Nanobody variants against a bacterial nucleotidyl transferase domain

The target is a bacterial polymerase nucleotidyl transferase domain-containing protein.

Target sequence: MSTTARLSDQSIAAAVQALAEGAHPQKIVLFGSYARGDATADSDLDLLVIADEVNDRASEMVRLRRLLRPLRVPADVLVYSADEVSRWGAQTGTALYWALREGKVVYG

Starting nanobody binder, numbered sequentially along the chain: QVQLQESGGGLVQPGGSLRLSCAASGFTFSISTMGWVRQAPGEGREWVSAISAIFDDTYYADSVKGRFTIARDNVKNTLYLLMDSLKSDDTAVYYCARRRYYDFLTGRPYYYWGQGTQVTVSS

Here is the predicted structure of the unmutated complex.
Amino acid sequence: MSTTARLSDQSIAAAVQALAEGAHPQKIVLFGSYARGDATADSDLDLLVIADEVNDRASEMVRLRRLLRPLRVPADVLVYSADEVSRWGAQTGTALYWALREGKVVYG
Amino acid sequence: QVQLQESGGGLVQPGGSLRLSCAASGFTFSISTMGWVRQAPGEGREWVSAISAIFDDTYYADSVKGRFTIARDNVKNTLYLLMDSLKSDDTAVYYCARRRYYDFLTGRPYYYWGQGTQVTVSS
């Protein structure tokens, strides 16, 4: 049985850089277990990408996850526009709210 | 380009009041954590107050709590610091600050700073 350790800080930084280059976002927010400091080997990296605009959220999420594939970084990527974050970010009970409440800005 | 331009400083008597303003441009103001930092002569920079992105949670250093109020206007992209009951110890250059991001390799947060505005409290 082989167990993969949690992602290193260098791997996280590489993932952030790949998203920054591929999406040119305003900000990237790290959230979830890696932001809280309780990530394990089974934890996925959770990233929120805040872009100027989002035309097709599902397609953009797939595209951004593909940018991370060569890095072998298992990640969940949320994508919202800055306007959507401004309008919806304080709504409790949503993934966006918790990403913003507990997350760390790691780009922008 | 990120720009932060402070104004509203000046000379005031002890017990007096001032309102500092910081005009912000070059970034989306409403989704940014903002704050005020001051530097007195011969001292390092000291955090004074902060207001969080989106949620507008406010934070104050113990030395100013109850006397200073931070506020933001997301329509005008302007940060304010309302300073009441000023004391000689409040004399400093006050800087507007924008939270950027943490450097994962060093663990240190990065900020943009304005040019500063002088506040002088003297009798």

All structures and binding effects described here are computed predictions, and none is measured.

1. Binder Phe55, in CDR2, rests against the target's Ala90, Tyr97, Leu100 and Arg101. How does phenylalanine 55 to methionine rate as a change to binding? Very harmful, the prediction says. The binder no longer has a reliable placement on the target, which suggests that this patch needs a flat, rigid ring more than a flexible hydrophobic chain. The starting design remains the baseline.

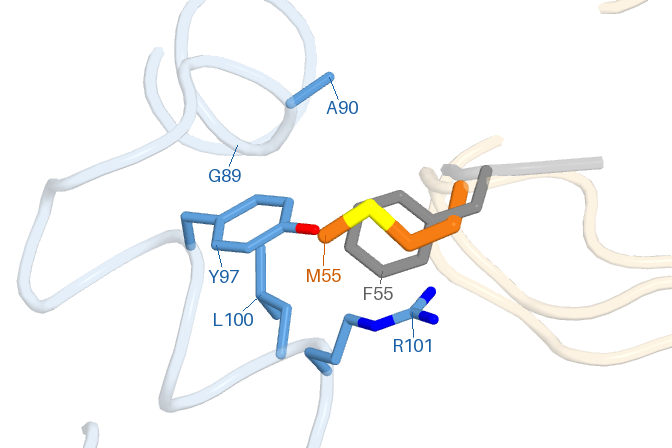
Phenylalanine 55 (gray) to methionine (orange), with target Gly89, Ala90, Tyr97, Leu100 and Arg101 in blue. Throughout, dashed lines are the polar contacts of just the one model drawn; only those that persist from model to model count as bonds in the text.

2. Binder Ile31, in CDR1, touches target Lys27 and Val85, while binder Phe104, in CDR3, meets target Ile12, Leu30 and Val106. Are isoleucine 31 to tyrosine and phenylalanine 104 to lysine likely to make the binder stickier? No, it is predicted to be far less sticky. No convincing complex emerges. Extra bulk at 31 or a charge among hydrophobic side chains at 104 could be responsible.

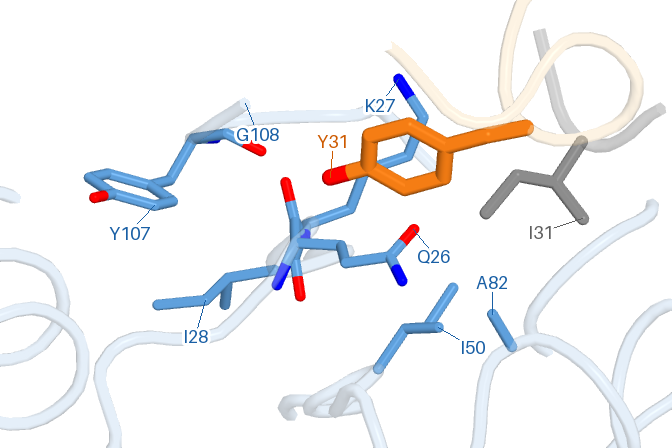
Isoleucine 31 to tyrosine, overlaid on the baseline complex near target Gln26, Lys27, Ile50 and Ala82.

3. Does isoleucine 31 to arginine, at that same contact with target Lys27 and Val85, make the association less stable? Yes, the modelled association becomes much less stable. The binder's position is now uncertain, perhaps because a long, positive side chain suits neither the nonpolar valine nor the positive lysine.

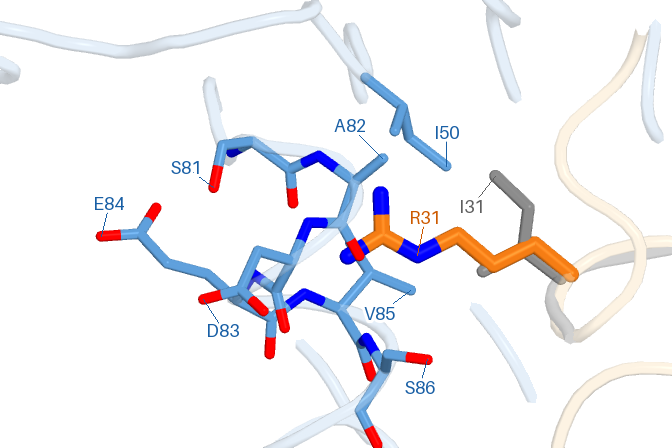
Isoleucine 31 to arginine, overlaid on the baseline complex near target Ile50, Ala82, Val85 and Ser86.

4. Binder Phe55 sits on the patch around target Tyr97, and binder Leu105 leans on target Gln10. Is binding worse or better with phenylalanine 55 to asparagine and leucine 105 to histidine? Far worse, by prediction. There is no dependable structure to inspect. Both changes make a hydrophobic contact more polar, and losing the ring may be enough, as in variant 1.

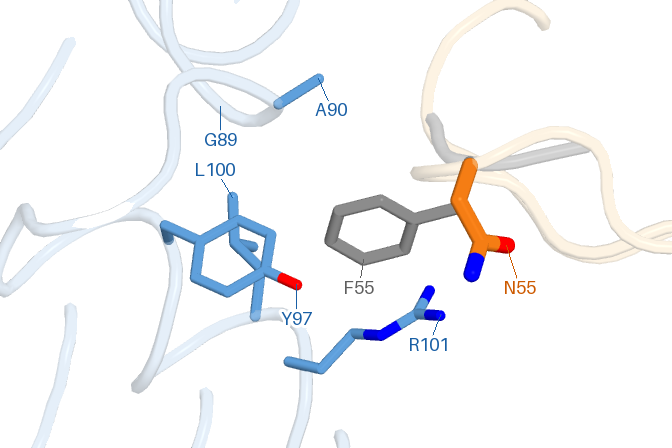
Phenylalanine 55 to asparagine, overlaid on the baseline complex near target Ala90, Tyr97, Leu100 and Arg101.

5. Binder Asp57 forms a salt bridge with target Arg101. Binder Tyr102 lies against target Lys104 and hydrogen-bonds to target Val105, backbone to backbone. How do aspartate 57 to isoleucine and tyrosine 102 to glutamate rate? Very harmful to predicted binding. The binder finds no clear seat, plausibly because it gives up a charge pair and an aromatic surface together.

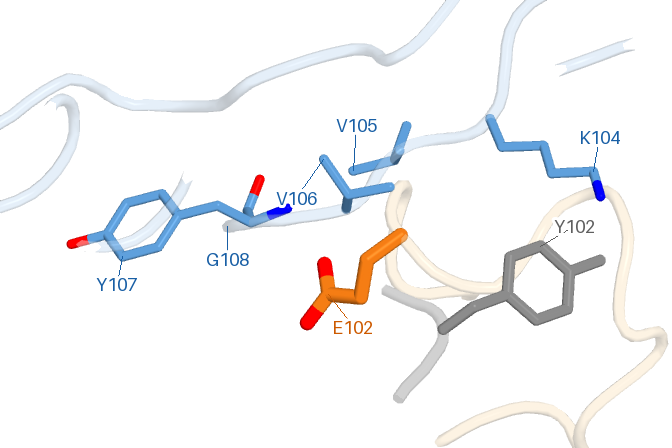
Tyrosine 102 to glutamate, overlaid on the baseline complex beside target Lys104 through Gly108.

6. Is isoleucine 31 to tyrosine alone, beside target Lys27 and Val85, likely to make the binder stickier? No, expect it to be far less sticky. The complex is again poorly defined, probably because the ring is too bulky for the site. This change could account for variant 2 by itself, so the effect of lysine at binder position 104 remains unknown.

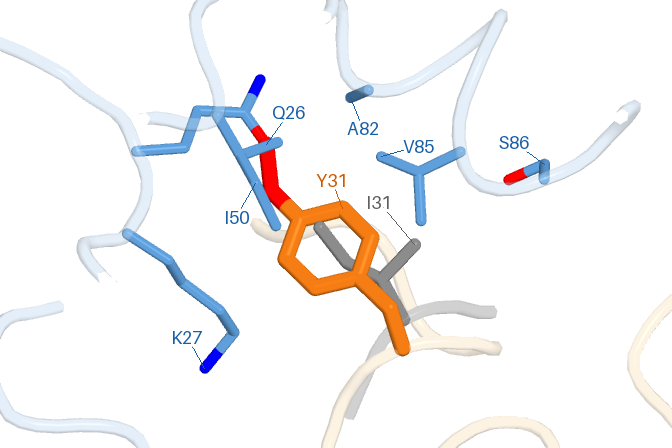
Isoleucine 31 to tyrosine, with target Gln26, Lys27, Ile50, Ala82, Val85 and Ser86.

7. Binder Ile54 touches target Val85, Gly89 and Ala90, and binder Phe104 touches target Ile12, Leu30 and Val106. Do isoleucine 54 to valine and phenylalanine 104 to leucine make the association less stable? No, it is computed to be more stable, and this variant becomes the baseline. Val54 meets target Gly89, Ala90 and Leu100, while Leu104 meets target Ile12, Ala13 and Val106. Binder Thr28 and Ile31 also gain contact with target Ala82, so the smaller side chains may let the binder settle more snugly.

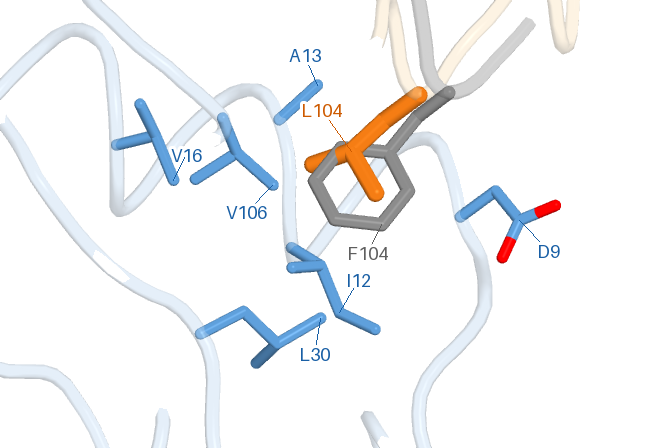
Phenylalanine 104 to leucine, with target Asp9, Ile12, Ala13, Val16, Leu30 and Val106.

8. Binder Ser52 has no lasting contact with the target, and binder Arg100 only grazes target Lys27, Val105 and Gly108. Is binding worse or better with serine 52 to threonine and arginine 100 to lysine? Worse, in the prediction, so neither is kept. The contacts look the same afterward and do not explain the loss.

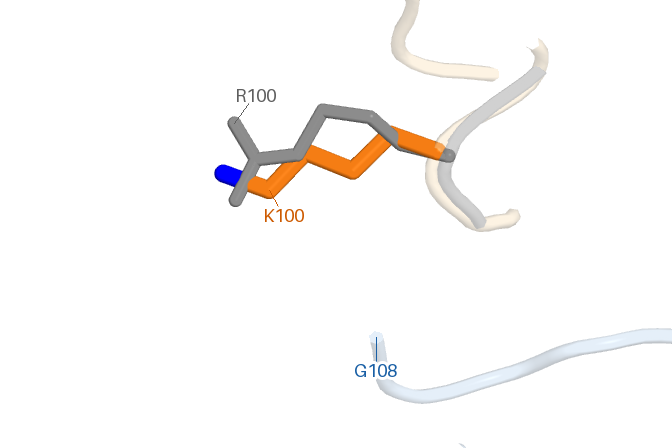
Arginine 100 to lysine, with target Gly108.

9. Binder Tyr101 lies along the target strand at Val105, Val106 and Tyr107. How does tyrosine 101 to arginine rate? Harmful to modelled binding. Arginine reaches the same residues, but binder Leu105 loses a contact with target Ala13. A ring probably covers this largely nonpolar stretch better and may help hold CDR3 in place.

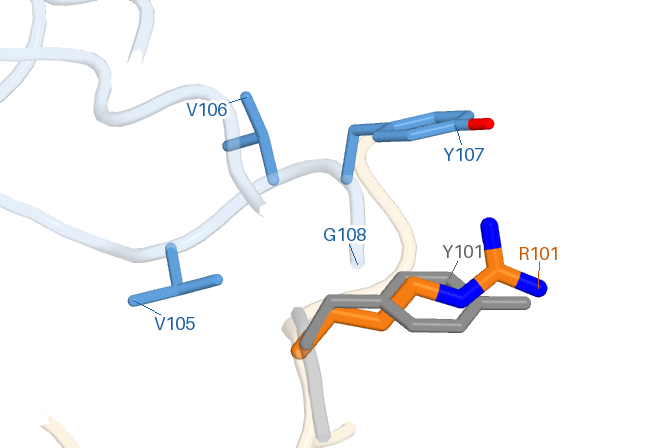
Tyrosine 101 to arginine, with target Val105, Val106, Tyr107 and Gly108.

10. Binder Val54 sits against target Gly89, Ala90 and Leu100. Is changing valine 54 back to isoleucine likely to make the binder stickier? No, predicted binding is about unchanged, and the baseline keeps valine. Isoleucine trades target Leu100 for Val85, apparently an even exchange. That points to leucine at binder position 104 as the main source of the gain in variant 7.

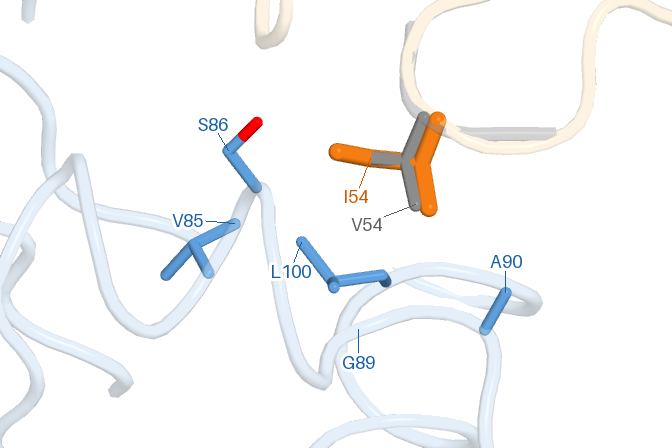
Valine 54 to isoleucine, with target Val85, Ser86, Gly89, Ala90 and Leu100.

11. Binder Thr28 hydrogen-bonds to target Gln26 and touches target Ala82. Does threonine 28 to leucine make the association less stable? Yes, it is expected to be far less stable. No trustworthy bound arrangement remains. Leucine is larger and has no hydroxyl, so it likely forfeits the hydrogen bond and may crowd the site.

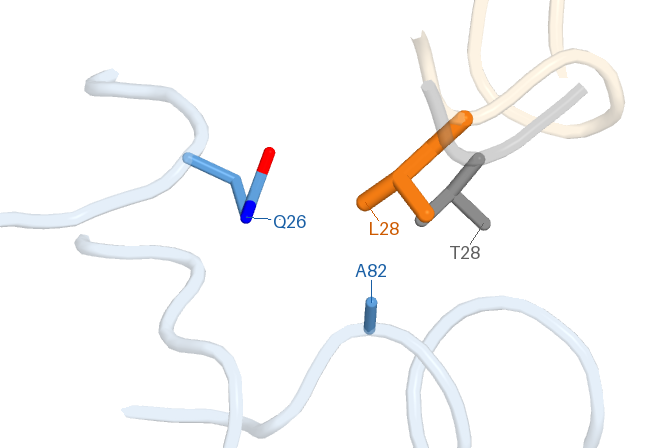
Threonine 28 to leucine, with target Gln26 and Ala82.

12. Binder Arg99, in CDR3, only brushes target Lys27. Is binding worse or better with arginine 99 to lysine? Better, as computed, and the change joins the baseline. Lysine keeps the positive charge and the same faint contact, so the contacts at this position offer no explanation.

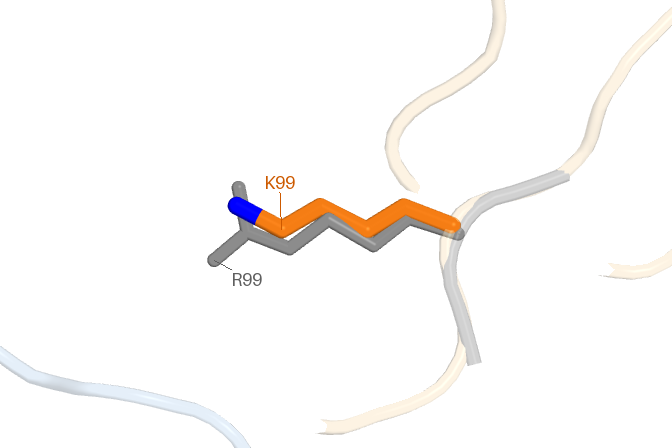
Arginine 99 to lysine, with no target residue near enough to be drawn.

13. Binder Ala53 makes no consistent target contact, while in this baseline binder Arg100 hydrogen-bonds to the backbone of target Gly108. How do alanine 53 to glycine and arginine 100 to lysine rate? Harmful, according to the prediction. Lys100 merely skims target Val105 and Gly108, without the hydrogen bond. The lysine is a suspect because variant 8 shares it, but glycine could also loosen CDR2.

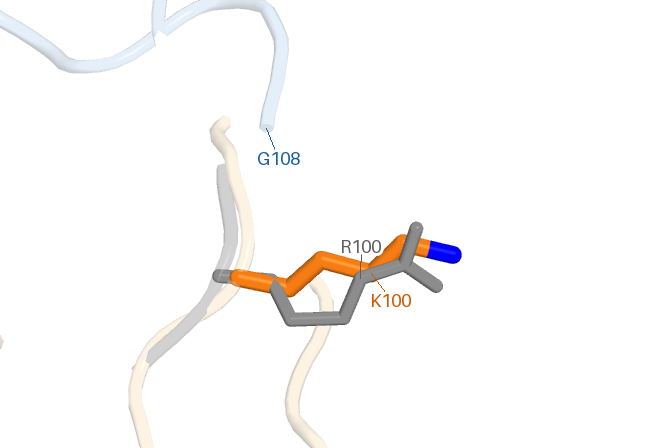
Arginine 100 to lysine, beside target Gly108.

14. Binder Ile31 now nestles among target Lys27, Ala82, Val85 and Ser86, and binder Tyr102 still touches target Lys104 and pairs with the backbone of target Val105. Are isoleucine 31 to valine and tyrosine 102 to proline likely to make the binder stickier? No, it is modelled as far less sticky. The binder cannot be placed with any certainty. Proline lacks a backbone NH and may disrupt the pairing, while valine would fill less space; their effects cannot be separated here.

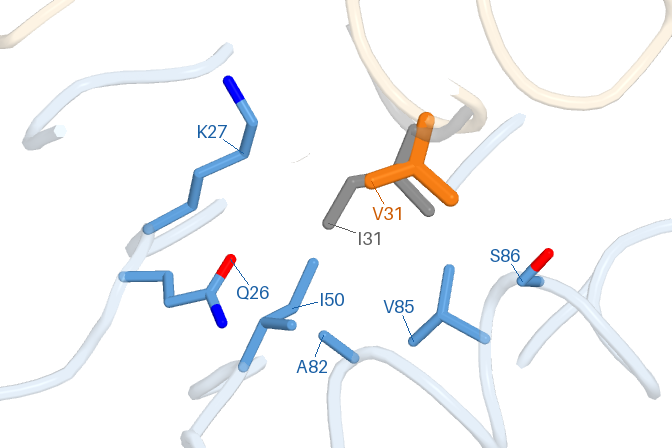
Isoleucine 31 to valine, overlaid on the baseline complex near target Lys27, Ala82, Val85 and Ser86.

15. Binder Ser30 hydrogen-bonds to target Ser86, and binder Asp57 pairs its charge with target Arg101. Do serine 30 to histidine and aspartate 57 to glutamine make the association less stable? Yes, predicted stability falls. His30 keeps a hydrogen bond to Ser86, and Gln57 forms one with Arg101. Losing the salt bridge is a plausible cause, though the bulk of histidine may contribute.

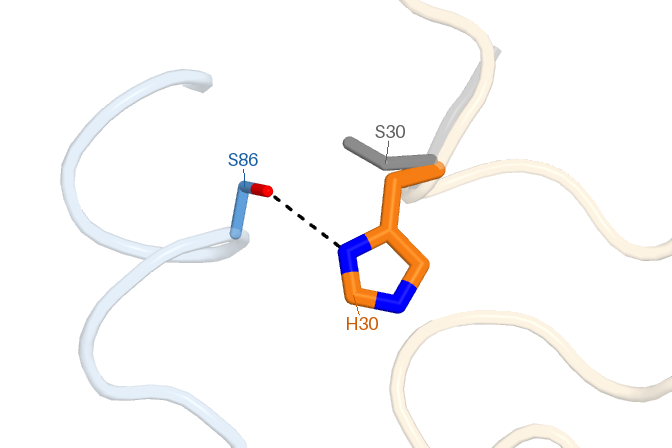
Serine 30 to histidine, with target Ser86.

16. Binder Pro109 and Tyr110, late in CDR3, have no persistent contact with the target. Is binding worse or better with proline 109 to tyrosine and tyrosine 110 to histidine? Better, by prediction, and both enter the baseline. Tyr109 just reaches target Lys104, and His110 still has no regular partner on the target. So little contact hardly explains the gain, which might come from the shape of the loop.

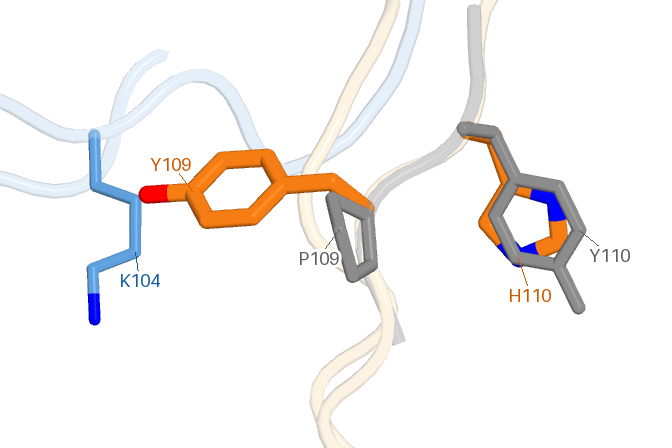
Proline 109 to tyrosine and tyrosine 110 to histidine, with target Lys104.

17. Binder Ile31 contacts target Lys27, Ala82, Val85 and Ser86, and its neighbor Ser32 lightly touches that lysine. How do isoleucine 31 to leucine and serine 32 to tyrosine rate? Harmful to computed binding. Leu31 hydrogen-bonds through its backbone to Lys27 and keeps Ala82 and Val85, but loses Ser86. Tyr32 presses on Lys27, which is no longer close to the like charge of binder Arg98. A poorer fit at either changed position may outweigh that apparent relief.

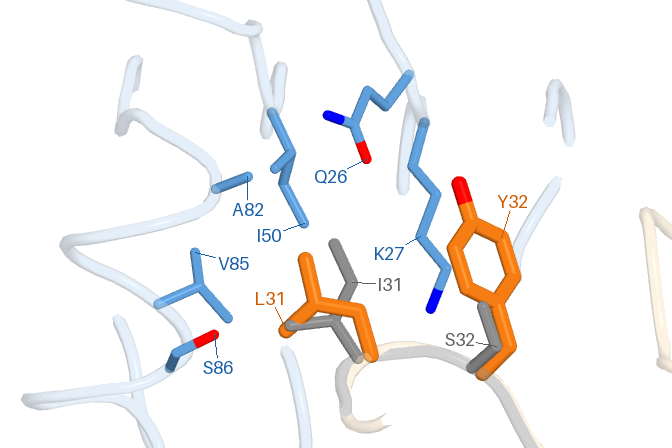
Isoleucine 31 to leucine and serine 32 to tyrosine, with target Lys27, Ala82, Val85 and Ser86.

18. Binder Thr28 bonds to target Gln26 and touches target Ala82, while binder Ile31 fills the space by target Lys27, Ala82, Val85 and Ser86. Are threonine 28 to methionine and isoleucine 31 to serine likely to make the binder stickier? No, expect it to be much less sticky. Met28 touches Gln26 and Ala82 without a hydrogen bond, and Ser31 makes only a backbone hydrogen bond to Lys27. Binder Ser30 also loses its bond to Ser86, suggesting that CDR1 loosens as a whole.

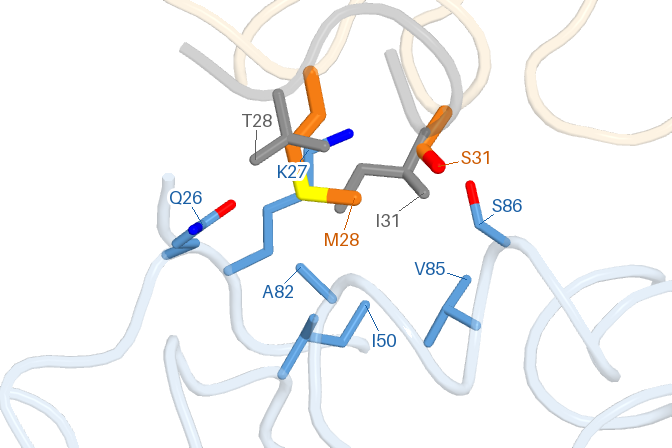
Threonine 28 to methionine and isoleucine 31 to serine, with target Gln26, Lys27, Ala82, Val85 and Ser86.

The best design overall is variant 16, with a confidently modelled interface and far better predicted binding than the start. It carries isoleucine 54 to valine, arginine 99 to lysine, phenylalanine 104 to leucine, proline 109 to tyrosine and tyrosine 110 to histidine.

Final sequence: QVQLQESGGGLVQPGGSLRLSCAASGFTFSISTMGWVRQAPGEGREWVSAISAVFDDTYYADSVKGRFTIARDNVKNTLYLLMDSLKSDDTAVYYCARKRYYDLLTGRYHYYWGQGTQVTVSS

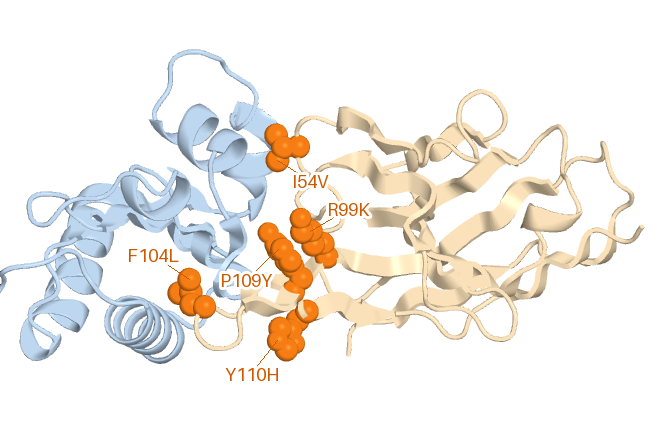
The whole final complex, with the target pale blue, the binder pale orange and side chains that differ from the start as orange spheres.

What does this target want from a binder? In CDR1, the predictions favor small hydroxyl side chains at 28 and 30 to hydrogen-bond with target Gln26 and Ser86, and isoleucine at 31 to fit among target Lys27, Ala82 and Val85. In CDR2, they favor valine or isoleucine at 54, a phenylalanine ring at 55 against target Tyr97 and Leu100, and probably a negative charge at 57 facing target Arg101.

In CDR3, they favor tyrosines at 101 and 102 along the target strand from Lys104 to Tyr107, with the backbone pairing intact, and leucines at 104 and 105 against the target helix around Ala13. Arginine at 100 seems worth keeping for its bond to target Gly108. Binder Lys99 and the pair Tyr109 and His110 also help predicted binding, despite making little contact.

The predictions argue against bulky or charged residues at binder position 31, leucine at 28, and giving up the ring at 55 or 101. Polar replacements at 104 and 105, and glutamate or proline at 102, also call for caution, although each appears only alongside another change.